Student: Which surface does this nanobody cover on its target, a DUF4430 domain-containing protein from Burkholderia ubonensis?

Target sequence: MTTVFDLLTADGMSPALNPQWQGSGASLFITAVGGVEANQGGNGYWWVYFVNGQMPDVACAVYTLQPGDSVAWDYKHYSSGLKQAVHPPLV

Starting nanobody: QVQLAESGGGLVQPGGSLRLSCSASGGDTLILIMGWYRQAPGKQRELVASILAVGKGITNYADSVKGRFTISRDNVEKRVYLEMNNLKPEDTAVYYCNAESFLREYWGQGTQVTVSS

The predicted pose of the binder on its target:
Amino acid sequence: MTTVFDLLTADGMSPALNPQWQGSGASLFITAVGGVEANQGGNGYWWVYFVNGQMPDVACAVYTLQPGDSVAWDYKHYSSGLKQAVHPPLV
Amino acid sequence: QVQLAESGGGLVQPGGSLRLSCSASGGDTLILIMGWYRQAPGKQRELVASILAVGKGITNYADSVKGRFTISRDNVEKRVYLEMNNLKPEDTAVYYCNAESFLREYWGQGTQVTVSS
Repeated sequence: MTTVFDLLTADGMSPALNPQWQGSGASLFITAVGGVEANQGGNGYWWVYFVNGQMPDVACAVYTLQPGDSVAWDYKHYSSGLKQAVHPPLV
Repeated sequence: QVQLAESGGGLVQPGGSLRLSCSASGGDTLILIMGWYRQAPGKQRELVASILAVGKGITNYADSVKGRFTISRDNVEKRVYLEMNNLKPEDTAVYYCNAESFLREYWGQGTQVTVSS
């Protein structure tokens, strides 16, 4: 069974993607793709994935792909209903 | 479907302390952030504290509770705690656990905290 995580980390993928992550299974969280960090300095941007144009609500390590599924990754802003961290971005 | 369960509320004297707990269970949903809101009778619900459930546990607090309340999380168990110290009558409210995924927001049933002599 192949997951979205297996696809992202496959040997045939571009080395420039160089995905980084923390955790495992249902708690696996992608921390960087292409050197771009998730929520860098509290900026509210996160690495998310889409399967057939729809964004799942589960970790990529537990999404099992079916034949013909199309996967895309994007770096998207998320605004929380809970207040975001007040730390300013570092640079 | 994520279910949130709160515990730890009760009656306490001014200056006392309580510890609230909230656990998230059900499904494989990736929870990004958890926290606590409160609502006193006749008032609007307000954010008390929040903590990121992924990455570094960045926290946020309402000004009215800074220095008195501490939010923390259990990294393994999708669980958060609110340590409430030096409680005041104005902290009296129903406290609600809240959790967010990228797509959905979840609420607990609430636990009563009453600060009275």

Tutor: It covers the target's strand residues F29, W46 and V48 and loops bearing M55, D57, Y78 and L82. Numbering is sequential along each chain, without an antibody scheme. All structures and outcomes here are computed, and none has been checked by experiment.

Student: The first trial alters the binder with S50->L + R104->F. S50 in CDR2 rests on target L82, and R104 in CDR3 grazes D57. True or false: affinity rises.

Tutor: False; predicted affinity falls, and no reliable pose emerges. Leucine may crowd L82, but either substitution could be responsible.

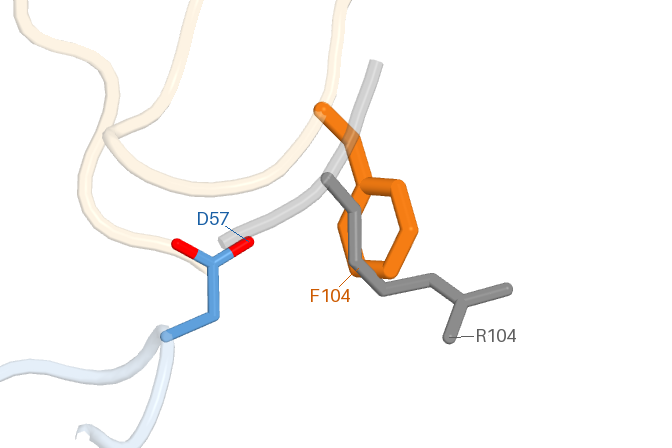
R104->F near target D57, with the old side chain gray, the new one orange and target residues blue. Only one of the repeated predictions is pictured each time, with dashes for its possible hydrogen bonds; the text counts only contacts that most of the models share.

Student: In CDR1, D28 lies against target A26, V58 and V62, and L32 against Y78. Does D28->Y + L32->I bind better or worse?

Tutor: Far worse, by prediction. The placement is too uncertain to show why, though tyrosine may need more room than aspartate.

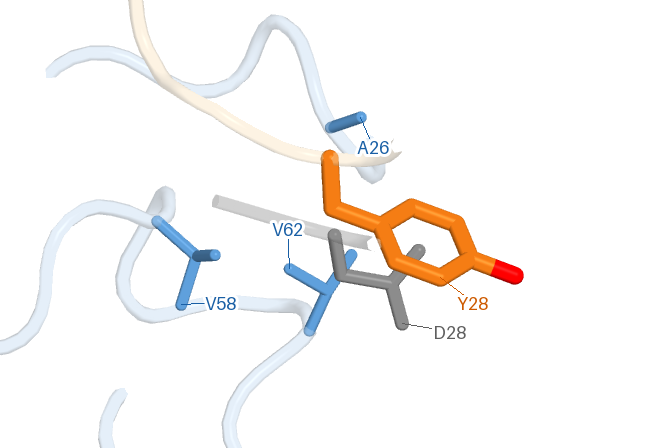
D28->Y with target A26, V58 and V62.

Student: V54 in CDR2 touches target F29 and W46, while L103 in CDR3 touches M55 and D57. What is the net effect of V54->S + L103->Y?

Tutor: A large predicted loss, with no dependable pose. Serine offers those aromatic rings less nonpolar surface, and tyrosine may fit poorly.

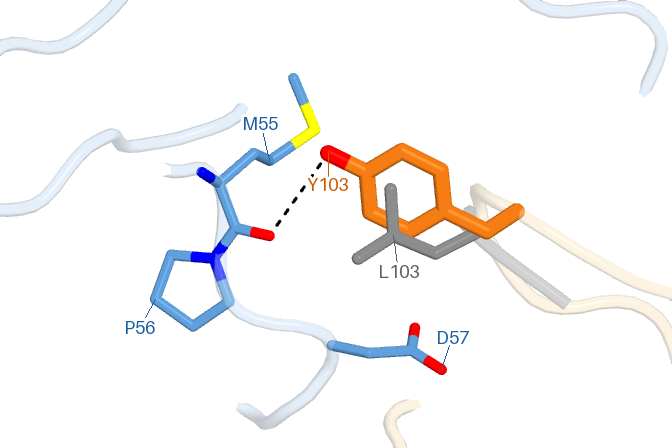
L103->Y with target M55, P56 and D57.

Student: How does M34->W + L103->Y affect the bound state? M34 in CDR1 only brushes target L82.

Tutor: The model strongly destabilises it and cannot settle on a pose. Two setbacks share Y103, which casts suspicion on it without isolating it.

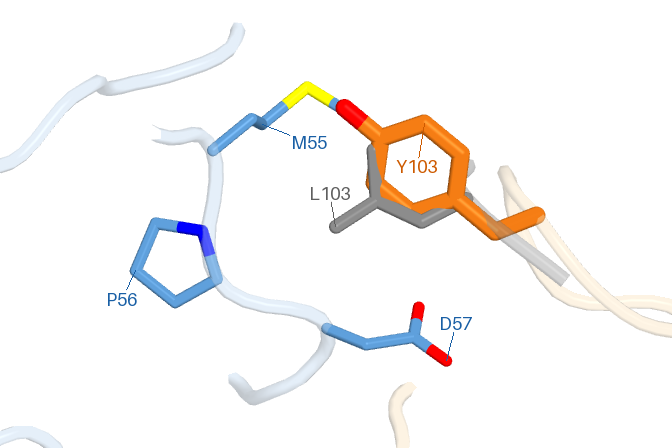
L103->Y beside target residues M55 to D57.

Student: A53 in CDR2 has no steady target contact, and R104 grazes D57. True or false: A53->I + R104->S boosts affinity.

Tutor: True, predicted affinity goes up, and this becomes the current lead. S104 and the binder's L103 backbone both hydrogen-bond to target D57, while I53 makes no steady contact. A small hydroxyl side chain may let CDR3 settle against the carboxylate, though I53 could help indirectly.

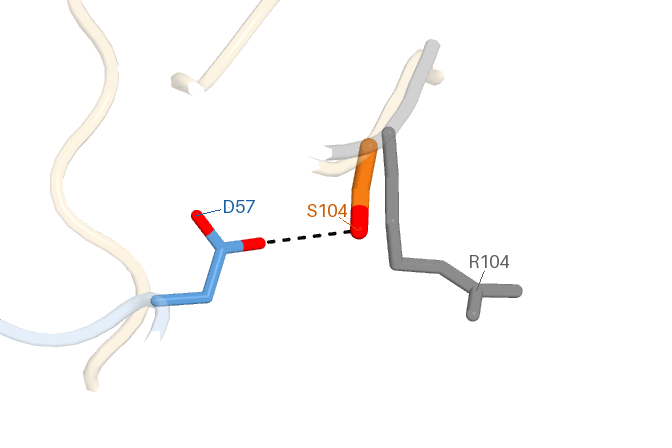
R104->S beside target D57.

Student: Is L52->M + S104->R better or worse than the current lead? L52 in CDR2 leans on target W46, and S104 bonds to D57.

Tutor: Worse, in the model. M52 still meets W46, and R104 forms a salt bridge with D57. That charge pair may not repay the cost of immobilising a long side chain, though methionine could also be at fault.

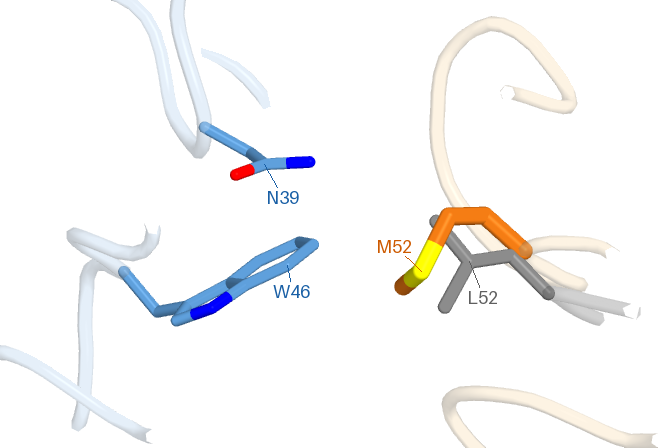
L52->M with target N39 and W46.

Student: L30 in CDR1 touches target S27 and A59 and pairs backbones with D57. S101 in CDR3 hydrogen-bonds to D57 and, through backbone, Y78. What is the net effect of L30->H + S101->T?

Tutor: A large computed loss, without a trustworthy pose. Both positions adjoin D57, where a polar ring or an extra methyl could upset the hydrogen bonding.

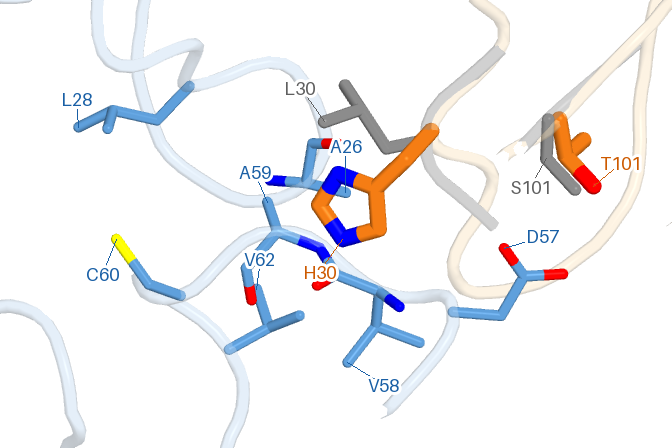
L30->H + S101->T laid onto the earlier design's pose, with target A26, D57, V58 and A59.

Student: M34 and G35 in CDR1 hardly reach target L82. What does M34->Q + G35->D do to the bound state?

Tutor: Its predicted stability is about unaltered, so the current lead stays. Q34 has no steady contact, and D35 skims target H87. The pose shifts, gaining contacts with target F29 and Q22 while binder I33 and Y37 leave L82, a trade that may cancel out.

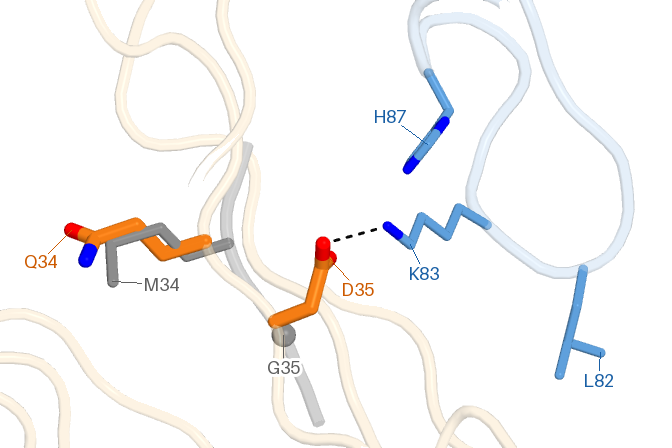
M34->Q + G35->D with target L82, K83 and H87.

Student: True or false: L30->Y + V54->I boosts affinity. L30 sits by target S27, A59 and D57, and V54 on F29 and W46.

Tutor: False; computed affinity drops. Y30 bonds to the target's L28 backbone and reaches F29 and V58, while I54 keeps valine's partners. However, binder L103 and S104 lose their hydrogen bonds to D57, which may outweigh the added packing.

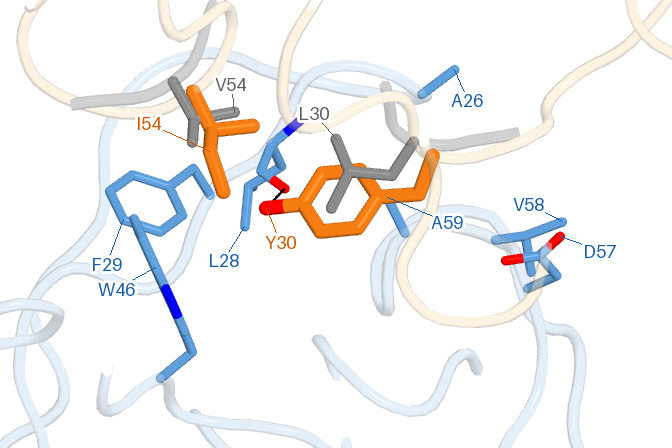
L30->Y + V54->I with target L28, F29, W46, D57 and V58.

Student: T29 in CDR1 skims target D57 and V58, and V54 still meets F29 and W46. Is T29->N + V54->W better or worse?

Tutor: Worse, as modelled. N29 bonds to D57, and W54 also reaches target T31 and A38. Yet binder Y37 and E100 lose their bonds to the target's G81 backbone, so extra bulk may disturb the fit elsewhere.

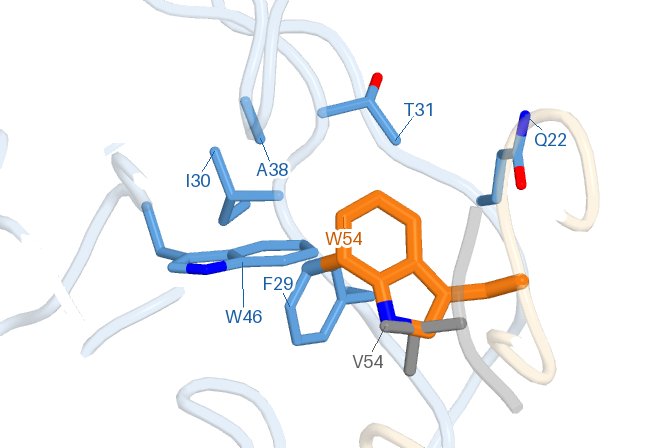
V54->W with target F29, T31, A38 and W46.

Student: L32 touches target Y78, and F102 in CDR3 nestles among W46, V48, M55 and Y78. What is the net effect of L32->I + F102->W?

Tutor: A predicted gain, and both enter the current lead. W102 keeps all four partners and adds a backbone hydrogen bond to D57, while I32 has no steady contact. The larger ring may fill this hydrophobic patch well, but neither substitution is isolated.

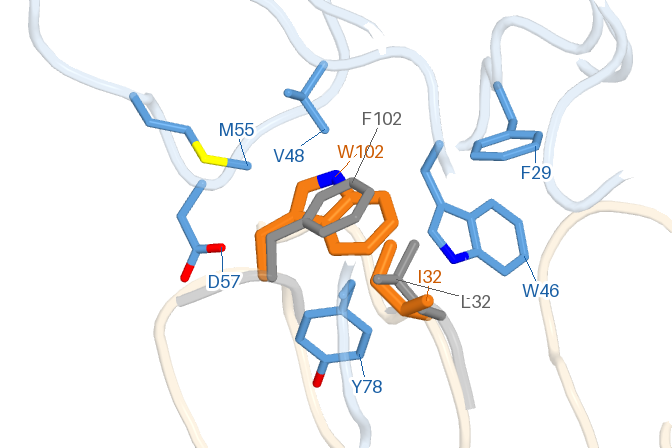
L32->I + F102->W with target W46, V48, M55, D57 and Y78.

Student: L30 now touches target V58 too, and S101 bonds to D57 and Y78. How does L30->Y + S101->Y affect the bound state?

Tutor: It is greatly destabilised in the prediction, with no reliable pose. Y30 was accommodated earlier, albeit in a losing pair, so I suspect a ring cannot fit serine's space.

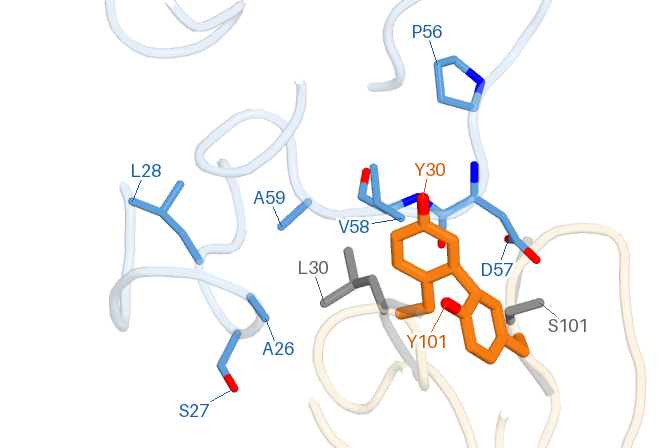
L30->Y + S101->Y laid onto the earlier design's pose, with target S27, D57, V58 and A59.

Student: L103 touches target M55 and bonds through backbone to D57, which S104 now only grazes. True or false: L103->Y + S104->Y boosts affinity.

Tutor: False; predicted affinity falls steeply. Y103 bonds to the M55 backbone but loses the bond to D57, and Y104 hardly engages. That exchange appears unfavorable.

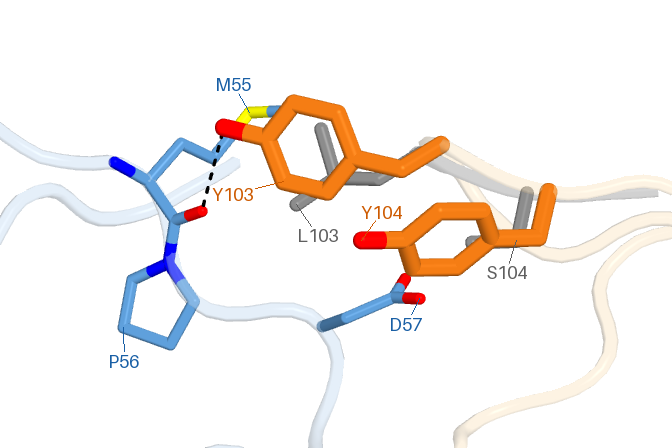
L103->Y + S104->Y with target M55, P56 and D57.

Student: Is V54->P + L103->I better or worse? V54 has target F29 and W46 as partners, and L103 has M55 and D57.

Tutor: Worse, by prediction. Both keep those partners, and I103 adds target P56, but the pose shifts. Binder W102 loses its bond to D57 and Y37 leaves L82, suggesting that shape matters alongside hydrophobicity.

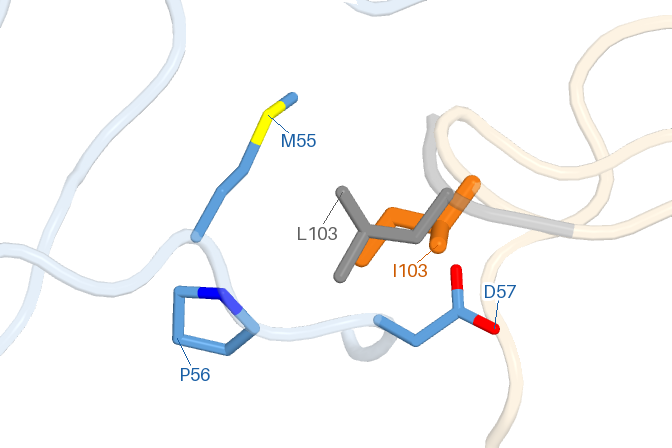
L103->I with target M55, P56 and D57.

Student: At those same two contact sites, what is the net effect of V54->W + L103->Y?

Tutor: A large modelled loss, with the placement unresolved. Every trial containing Y103 has fared far worse, whatever accompanies it.

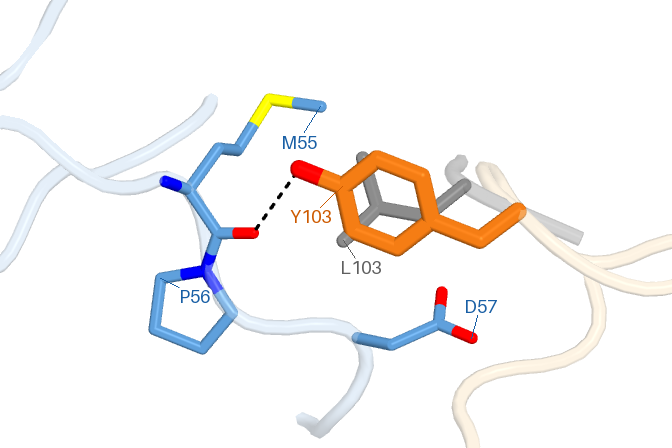
L103->Y near target M55, P56 and D57.

Student: T29 skims target D57 and V58, while W102 covers W46, V48, M55 and Y78. What does T29->V + W102->L do to the bound state?

Tutor: The model destabilises it. V29 stays peripheral, while L102 loses V48 and the backbone bond to D57, and the pose shifts. Leucine is probably too small for this patch.

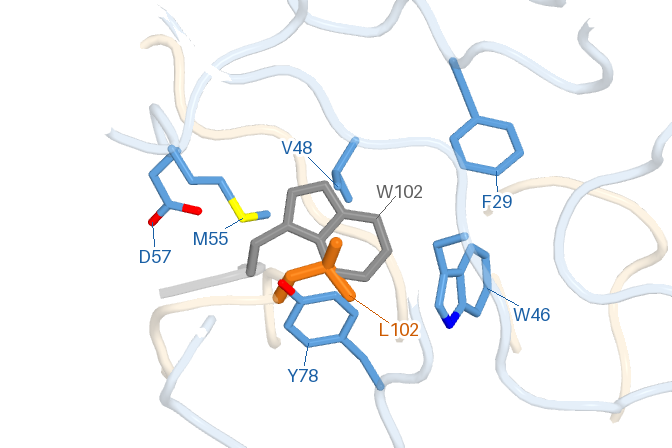
W102->L with target W46, V48, M55, D57 and Y78.

Student: G55 in CDR2 brushes target Q22 and F29, and L103 sits on M55 and D57. True or false: G55->L + L103->F boosts affinity.

Tutor: False; computed affinity drops sharply. L55 gains contacts with target Q22, F29, T31, A38 and W46, but F103 lacks the backbone bond to D57, and binder E100 loses its bond to Y78. An aromatic ring at 103 again looks unsuitable, although replacing a flexible glycine may also cost.

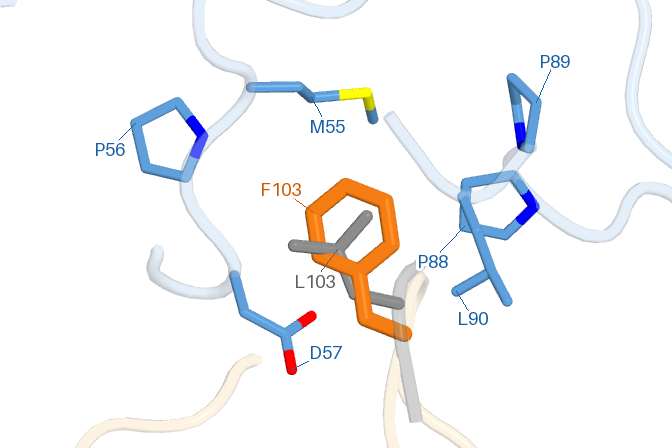
L103->F with target M55, P56 and D57.

Student: L52 leans on target W46, and W102 covers W46, V48, M55 and Y78. Is L52->D + W102->F better or worse?

Tutor: Better, by prediction, and it becomes the current lead. D52 hydrogen-bonds to target N39 and forms a salt bridge with K83. F102 keeps the four partners but loses the backbone bond to D57, and binder I32 now meets Y78. Matching the polar neighbors of position 52 plausibly drives the gain, though it is not isolated.

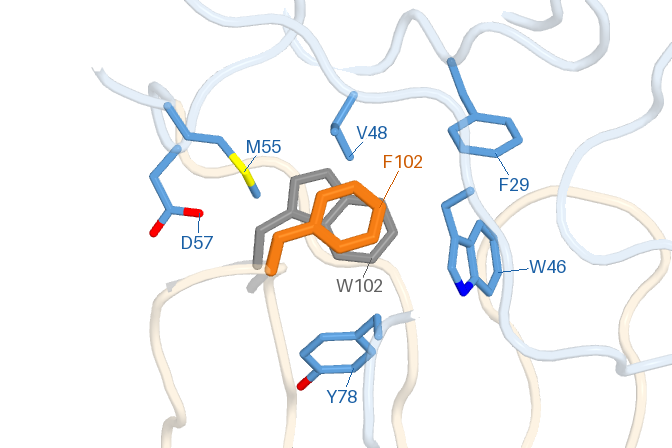
W102->F with target W46, V48, M55, D57 and Y78.

Student: Which design is best overall?

Tutor: That one, which carries L32->I + L52->D + A53->I + R104->S. It is predicted to bind far better than the start, with a confidently modelled interface.

Final sequence: QVQLAESGGGLVQPGGSLRLSCSASGGDTLIIIMGWYRQAPGKQRELVASIDIVGKGITNYADSVKGRFTISRDNVEKRVYLEMNNLKPEDTAVYYCNAESFLSEYWGQGTQVTVSS

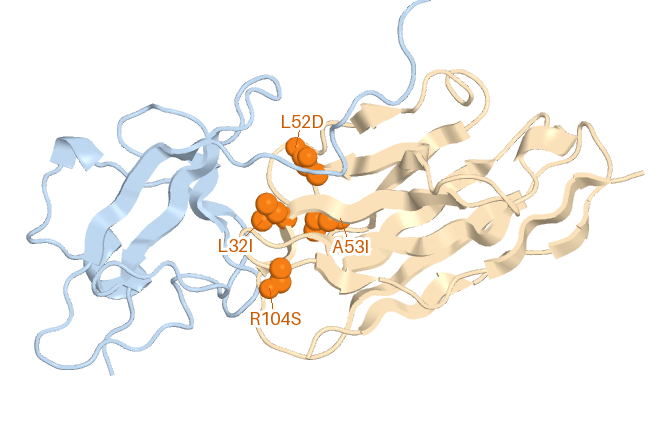
The final complex, with the target pale blue, the binder pale orange and side chains that differ from the start as orange spheres.

Student: So what does this target want from a binder?

Tutor: The predictions favor phenylalanine or tryptophan at binder position 102, against target W46, V48, M55 and Y78. Around target D57, they favor leucines at 30 and 103 with their backbone hydrogen bonds, and small serines at 101 and 104. Binder E100 bonds to target Y78 and the S80 to L82 loop, while I33, Y37, L47 and S50 surround L82. In CDR2, they favor compact valine at 54 against target F29 and W46, and aspartate at 52 facing N39 and K83.

They disfavor aromatic rings at binder positions 30 and 103, bulk at 101 and 104, and added packing that costs existing hydrogen bonds. Since every trial pairs two substitutions, these preferences for single positions remain inferences.